# Designing a minibinder for the bacterial cell filamentation protein Fic

Target sequence: MNKKEIVVFKDNDFEINVNLDLGEETVWLTQREISTLFENSQSTISEHIVNIFKEGELDEISNIGKTDIANSDKPVKVYNLDVIISVGYRVKSKRGVLFRKWVNSILK

Starting binder: SEEEEAVRRLKERARELARQFMGGGLDFEALVFRFMEAALEIAGGDPRRAERLMLEAVDEIEREFPEYGTAADFAYQIASEKLERLAEQ

Modelled complex:
């Protein structure tokens, strides 16, 4: 019950709620949340995620989770810290570096 | 049934669109638009039916053609938001 916790990531005026998974020692974000985090279109983010898995940089099974959301008949895929950071590098986002450091600080 | 045939038609179209995207002949935004366009056409213009058809088609693609599953699922996620807005009109 308490292995998941909502925490707030902040970067200047930007804020986003993040689902912290203490059990897996990671965070999980949807594709839309990653788009918001890095201020890139959902299409750009989706293309990068597909390429991350297609190129074999990360394994799909290990780095994708599923969660139920209200108003959906299909569980929504969520992506762990490794995927989030790899996307951040591909879009050359400084926020990716800040986000990784922040996650590491709260997991300890 | 008519619904099963609709899903089969949409699945075949979505599989081809995903293949074109994976091969570099189509960008992802175009994949989303064409998948949604095909779903609406098959659904007779009904956005809620189009969304249900897309969901069922993606489920079948993920099972039968896992190499296209992630691209199809992402396209469905984006398209479902657009279809939901159309249904509210």
């Amino acid at each position: 019950m308490n292995k998941k916790e909502i925490v707030v990531f902040k970067d200047n005026d930007f804020e986003i709620n993040v689902n912290l998974d203490l059990g897996e020692e990671t965070v999980w974000l949807t594709q839309r949340e990653i788009s918001t985090l890095f201020e890139n279109s959902q299409s750009t983010i989706s293309e990068h995620i597909v390429n991350i898995f297609k190129e074999g940089e990360l394994d799909e099974i290990s780095n994708i989770g599923k969660t139920d959301i209200a108003n959906s008949d299909k569980p929504v895929k969520v992506y762990n810290l490794d995927v989030i950071i790899s996307v951040g590098y591909r879009v050359k986002s400084k926020r990716g570096v800040l986000f990784r450091k922040w996650v590491n600080s709260i997991l300890k | 049934s008519e619904e099963e045939e609709a899903v089969r038609r949409l699945k075949e179209r979505a599989r081809e669109l995903a293949r074109q995207f994976m091969g570099g002949g189509l960008d992802f935004e175009a994949l989303v638009f064409r998948f949604m366009e095909a779903a609406l056409e098959i659904a007779g213009g009904d956005p809620r039916r189009a969304e249900r058809l897309m969901l069922e088609a993606v489920d079948e693609i993920e099972r039968e053609f896992p190499e296209y599953g992630t691209a199809a699922d992402f396209a469905y996620q984006i398209a479902s938001e657009k279809l939901e807005r159309l249904a509210e009109q």

All structures and binding changes here come from a computational model judging predicted interfaces, not from measurement.

## Round 1: lysine in place of Phe21

Q: Is lysine in place of the binder's Phe21, in helix 1, likely to hurt the interaction?

A: Yes, it is predicted to hurt. Neither version settles into a reliable position on the target, so contacts cannot explain why. The starting design stays.

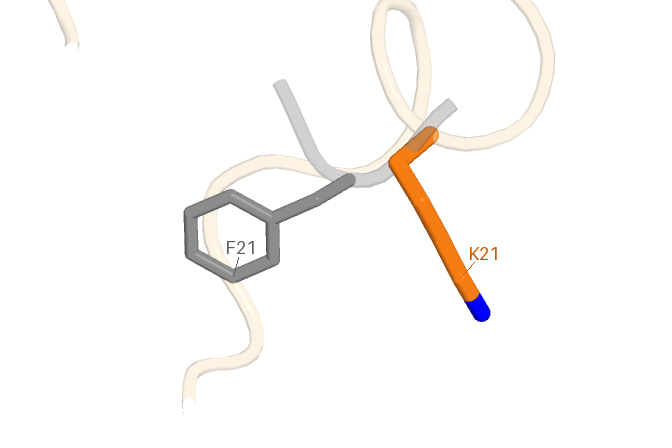
Lysine in place of Phe21, with the old binder overlaid on the new pose and no target residue near enough to draw (close-ups show old side chains gray, new ones orange and target residues blue). Throughout, dashed lines are the polar contacts of just the one model drawn; the text counts only contacts that most of the models share.

## Round 2: leucine in place of Phe74

Q: How does leucine in place of the binder's Phe74, in helix 4, change binding?

A: It greatly boosts predicted binding. The binder now has a credible placement, with Leu74 nestled against the target's Gln31, Ser46, Ile49 and Tyr79. Leucine may fit a space too tight for a rigid aromatic ring. This becomes the best design so far.

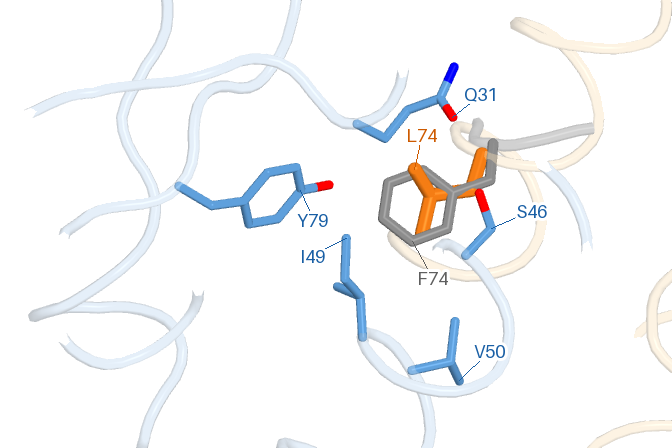
Leucine in place of Phe74, with target Gln31, Ser46, Ile49, Val50 and Tyr79.

## Round 3: isoleucine in place of Glu62

Q: With isoleucine in place of Glu62, in helix 3, does the binder hold more tightly or more loosely than the best design so far?

A: Much more loosely, the model predicts. Glu62 forms salt bridges with the target's Lys74 and Lys77, while uncharged isoleucine finds no lasting partner. The binder's Asp59 also loses its salt bridge to Lys74, and its Thr70 a hydrogen bond to Lys77. Glutamate stays.

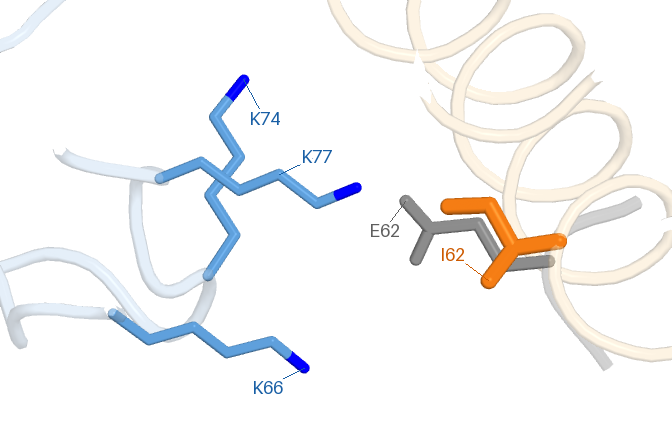
Isoleucine in place of Glu62, with target Lys66, Lys74 and Lys77.

## Round 4: tryptophan in place of Glu62

Q: Is the interaction likely to be reinforced by tryptophan in place of the binder's Glu62?

A: No, it is predicted to be severely undermined, and Glu62 remains. The binder can no longer be placed with certainty. A large ring and a branched hydrocarbon both fall short here, suggesting that the target's lysines need a negative partner.

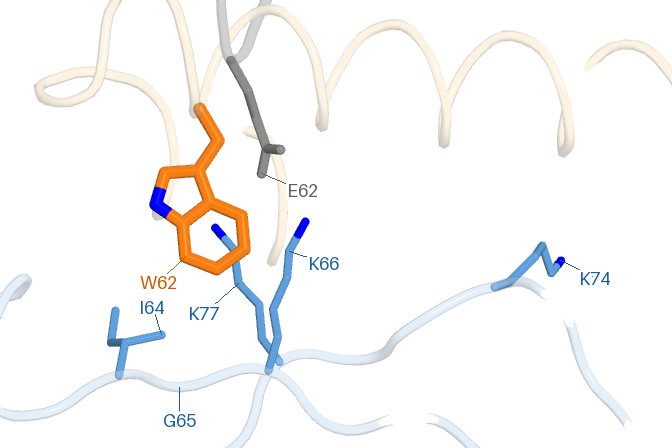
Tryptophan in place of Glu62, with target Ile64, Lys66, Lys74 and Lys77.

## Round 5: tryptophan in place of Phe21

Q: Would one expect weaker binding with tryptophan in place of the binder's Phe21?

A: Yes, much weaker binding is expected. Phe21 rests against the target's Glu47 and Val50. Tryptophan keeps Val50 but trades Glu47 for Lys54, taking over the backbone hydrogen bond that the binder's Met22 made there. Contacts also shift at binder positions 28 and 69 to 71, so the larger ring may push the whole interface out of register. Phe21 is kept.

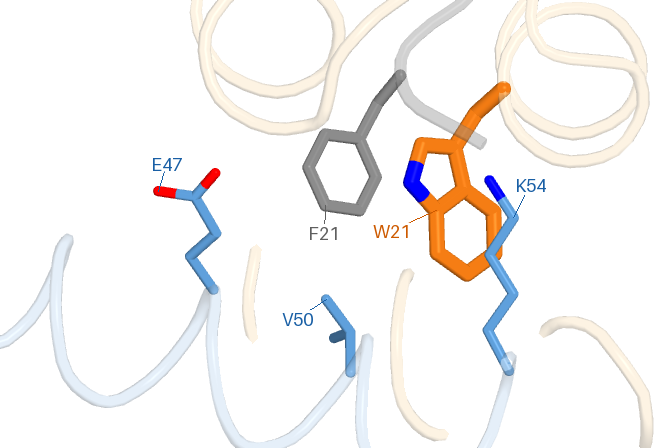
Tryptophan in place of Phe21, with target Glu47, Val50 and Lys54.

## Round 6: glutamate in place of Met22

Q: Is glutamate in place of Met22, in the binder's helix 1, likely to harm the interaction?

A: Yes, the predicted harm is large, so methionine stays. Met22 lies against the target's Val50 and Lys54, with a backbone hydrogen bond to the latter, whereas the variant has no dependable docking. A nearby lysine might seem to invite an acid, but covering Val50 probably matters more.

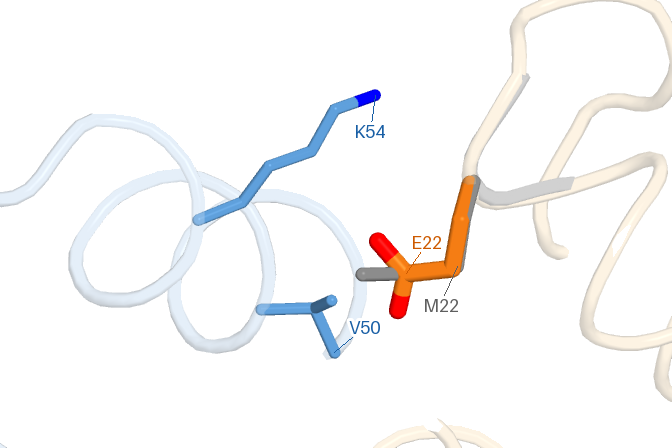
Glutamate in place of Met22, overlaid on the earlier pose, with target Val50 and Lys54.

## Round 7: leucine in place of Ile78

Q: What does leucine in place of Ile78, in helix 4, do to binding?

A: It sharply erodes predicted binding, and Ile78 is retained. Isoleucine touches the target's Gln42, while leucine touches both Gln42 and Ser43. These contacts do not explain the drop, though the two isomers branch differently and may fit differently.

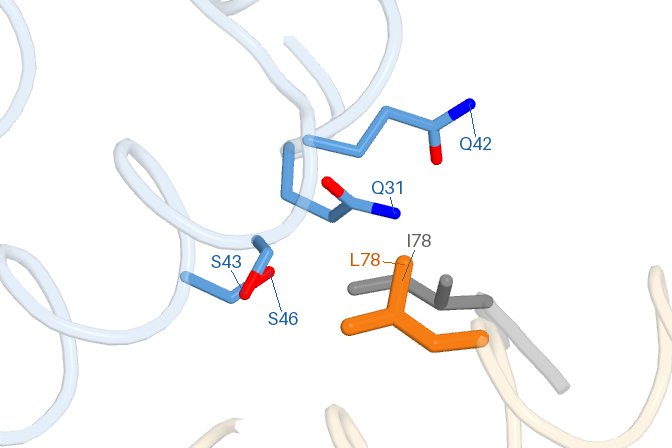
Leucine in place of Ile78, with target Gln31, Gln42, Ser43 and Ser46.

## Round 8: glutamate in place of Leu74

Q: Does glutamate in place of the binder's Leu74 make for a tighter or a looser hold?

A: A far looser one, in the model. Glutamate still meets the target's Gln31 and Ser46, and it hydrogen-bonds to Ser46 and Tyr79, but leucine's nonpolar contact with Ile49 and Tyr79 is gone. The new bonds probably cannot repay the cost of burying a charge. Leu74 stays.

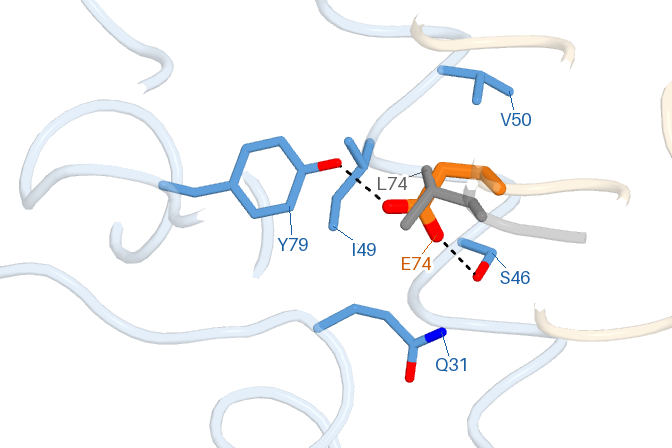
Glutamate in place of Leu74, with target Gln31, Ser46, Ile49, Val50 and Tyr79.

## Round 9: isoleucine in place of Asp27

Q: Is isoleucine in place of Asp27, in a binder loop, likely to strengthen the interaction?

A: No, it is predicted to weaken it greatly, and it is discarded. Asp27 only grazes the target's Glu47, yet with isoleucine the binder's placement becomes uncertain. So faint a contact hardly explains this. Aspartate often caps the start of a helix, and may do so for helix 2.

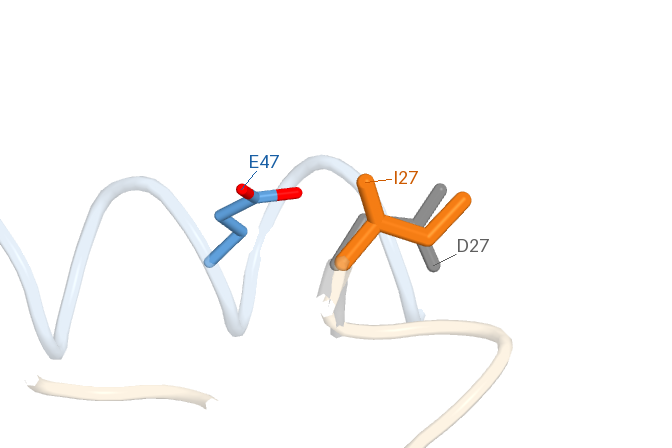
Isoleucine in place of Asp27, overlaid on the earlier pose, with target Glu47.

## Round 10: glutamine in place of Leu74

Q: Would one anticipate poorer binding with glutamine in place of the binder's Leu74?

A: Yes, far poorer binding is predicted, so leucine is kept. No convincing complex emerges. Glutamine is neutral, so charge alone cannot account for the losses at this position. The patch around the target's Ile49 and Tyr79 seems to need a nonpolar side chain smaller than phenylalanine.

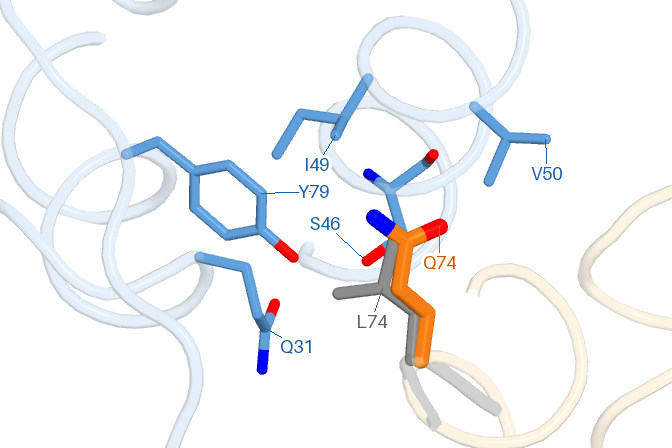
Glutamine in place of Leu74, overlaid on the earlier pose, with target Gln31, Ser46, Ile49, Val50 and Tyr79.

## Round 11: tyrosine in place of Glu81

Q: Is tyrosine in place of Glu81, in helix 4, likely to damage the interaction?

A: Yes, heavily, according to the prediction. Glu81 makes a salt bridge with the target's Arg32 and a hydrogen bond to its Gln42, while the tyrosine variant cannot be positioned reliably. A bulky, neutral ring presumably suits these polar partners poorly. Glu81 remains.

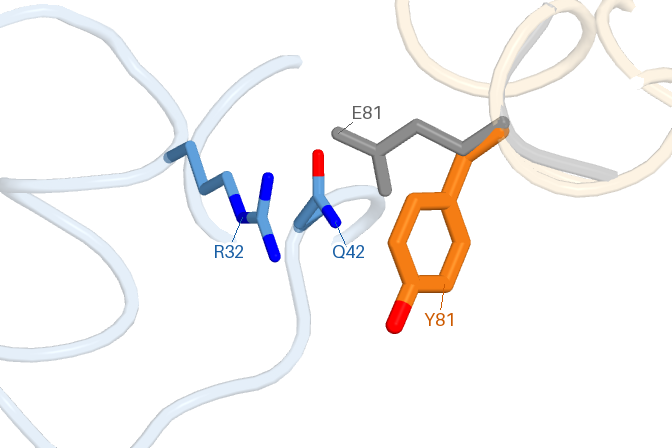
Tyrosine in place of Glu81, overlaid on the earlier pose, with target Arg32 and Gln42.

## Round 12: glutamate in place of Ile78

Q: How does glutamate in place of the binder's Ile78 affect binding?

A: It erodes predicted binding, and isoleucine stays. Contact with the target's Gln42 gives way to a hydrogen bond with Ser43, and the binder's Asp73 loses its salt bridge to target Lys74. Since leucine also loses ground here, isoleucine's particular shape may count for more than its greasiness.

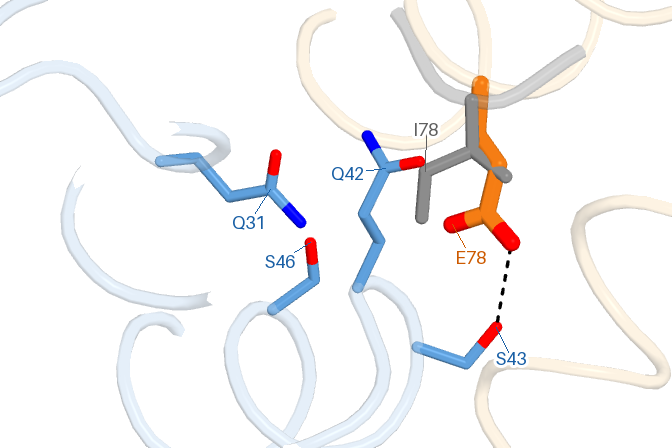
Glutamate in place of Ile78, with target Gln31, Gln42, Ser43 and Ser46.

## Round 13: arginine in place of Thr70

Q: With arginine in place of Thr70, in helix 4, is binding tighter or looser than in the best design so far?

A: Far looser, by prediction, so the substitution is dropped. Thr70 hydrogen-bonds to the target's Glu60 and Lys77, whereas arginine leaves the binder without a clear position. Its long, positive side chain may be crowded, or repelled by Lys77.

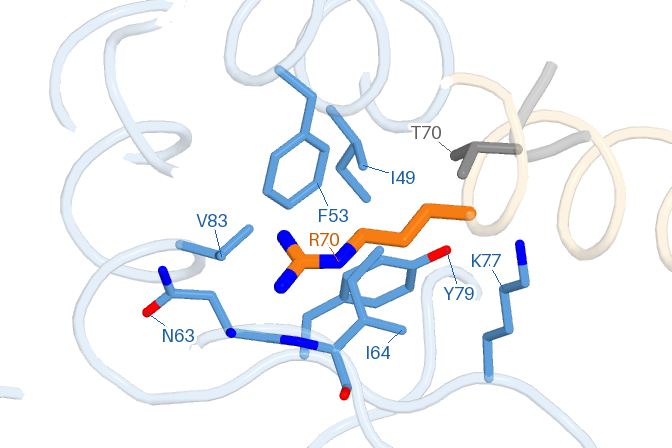
Arginine in place of Thr70, overlaid on the earlier pose, with target Ile49, Phe53, Ile64, Lys77 and Tyr79.

## Round 14: tyrosine in place of Glu29

Q: Is the interaction likely to be reinforced by tyrosine in place of Glu29, in helix 2?

A: No, the model suggests it is undermined. Glu29 just brushes the target's Ser43, while tyrosine leans on Ser43 and Glu47 and hydrogen-bonds to the latter. However, the binder's Phe21 shifts from Glu47 to Lys54, its Phe28 shifts from Ser43 to Val50, and its Met22 loses the backbone bond to Lys54. Tryptophan at position 21 causes a similar rearrangement, which may outweigh the local gain. Glu29 is kept.

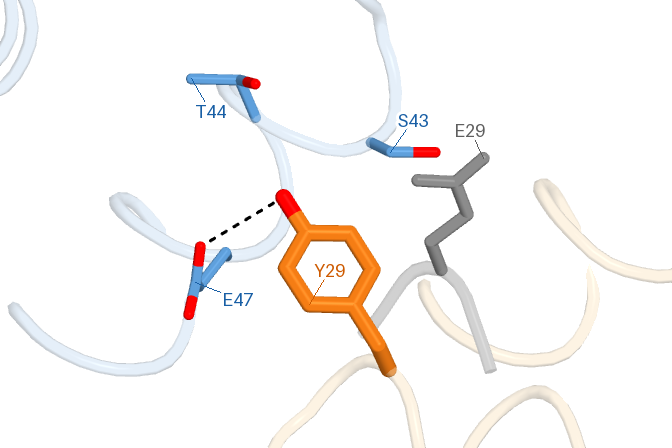
Tyrosine in place of Glu29, with target Ser43, Thr44 and Glu47.

## Round 15: leucine in place of Thr70

Q: Would one expect weaker binding with leucine in place of the binder's Thr70?

A: No, better binding is expected. Leucine gives up threonine's hydrogen bonds to the target's Glu60 and Lys77 and settles against Val50, Phe53, Ile64 and Lys77. The binder's Asp73 also gains a salt bridge to Lys77. Covering this largely nonpolar patch seems worth more than the lost bonds, and its character may also explain arginine's result. This variant, carrying Leu70 and Leu74, becomes the best design so far.

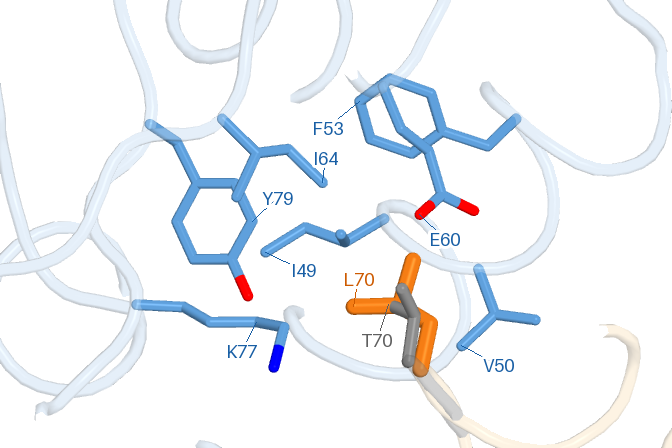
Leucine in place of Thr70, with target Val50, Phe53, Glu60, Ile64 and Lys77.

## Round 16: alanine in place of Phe28

Q: Is alanine in place of Phe28, in helix 2, likely to hurt the interaction?

A: Yes, it is predicted to hurt badly. Phe28 spreads over the target's Ser43, Ser46 and Glu47, with a backbone hydrogen bond to Glu47. With alanine, no trustworthy arrangement remains, probably because a methyl group cannot cover that surface. Phe28 stays.

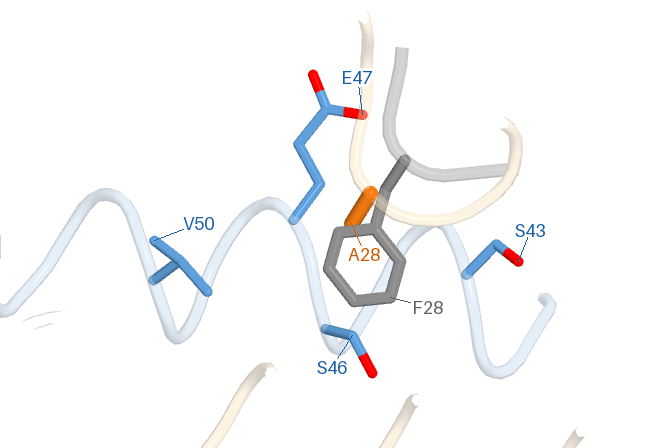
Alanine in place of Phe28, overlaid on the earlier pose, with target Ser43, Ser46, Glu47 and Val50.

## The best design

The best design overall has leucine in place of both Thr70 and Phe74. Its interface is modelled with confidence, and its predicted binding is far better than the starting binder's.

Final sequence: SEEEEAVRRLKERARELARQFMGGGLDFEALVFRFMEAALEIAGGDPRRAERLMLEAVDEIEREFPEYGLAADLAYQIASEKLERLAEQ

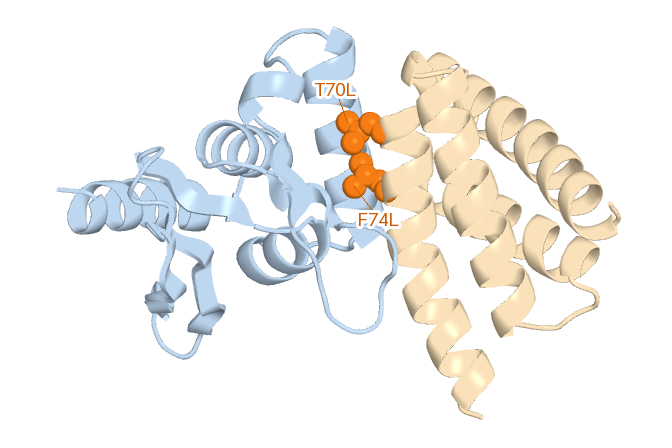
The final complex, with the target pale blue, the binder pale orange and the changed side chains as orange spheres.

## What this target wants

The predictions favor medium-sized nonpolar side chains on helix 4: Leu74 against the target's Gln31, Ser46 and Ile49, and Leu70 against its Val50, Phe53 and Ile64. The binder's Phe21, Met22 and Phe28 cover the target helix from Ser43 to Lys54, and its Ile78 is preferred beside target Gln42.

Around this core, the predictions favor acids. The binder's Asp59, Glu62 and Asp73 pair with the target's Lys74, the latter two also with Lys77, and its Glu81 hydrogen-bonds to target Gln42.

They disfavor polar or aromatic residues at binder position 74, a charge at 22, 70 or 78, a tiny side chain at 28, and loss of the acid at 27, 62 or 81. Larger rings at 21 or 29 also fare poorly, apparently because their new contacts displace existing ones.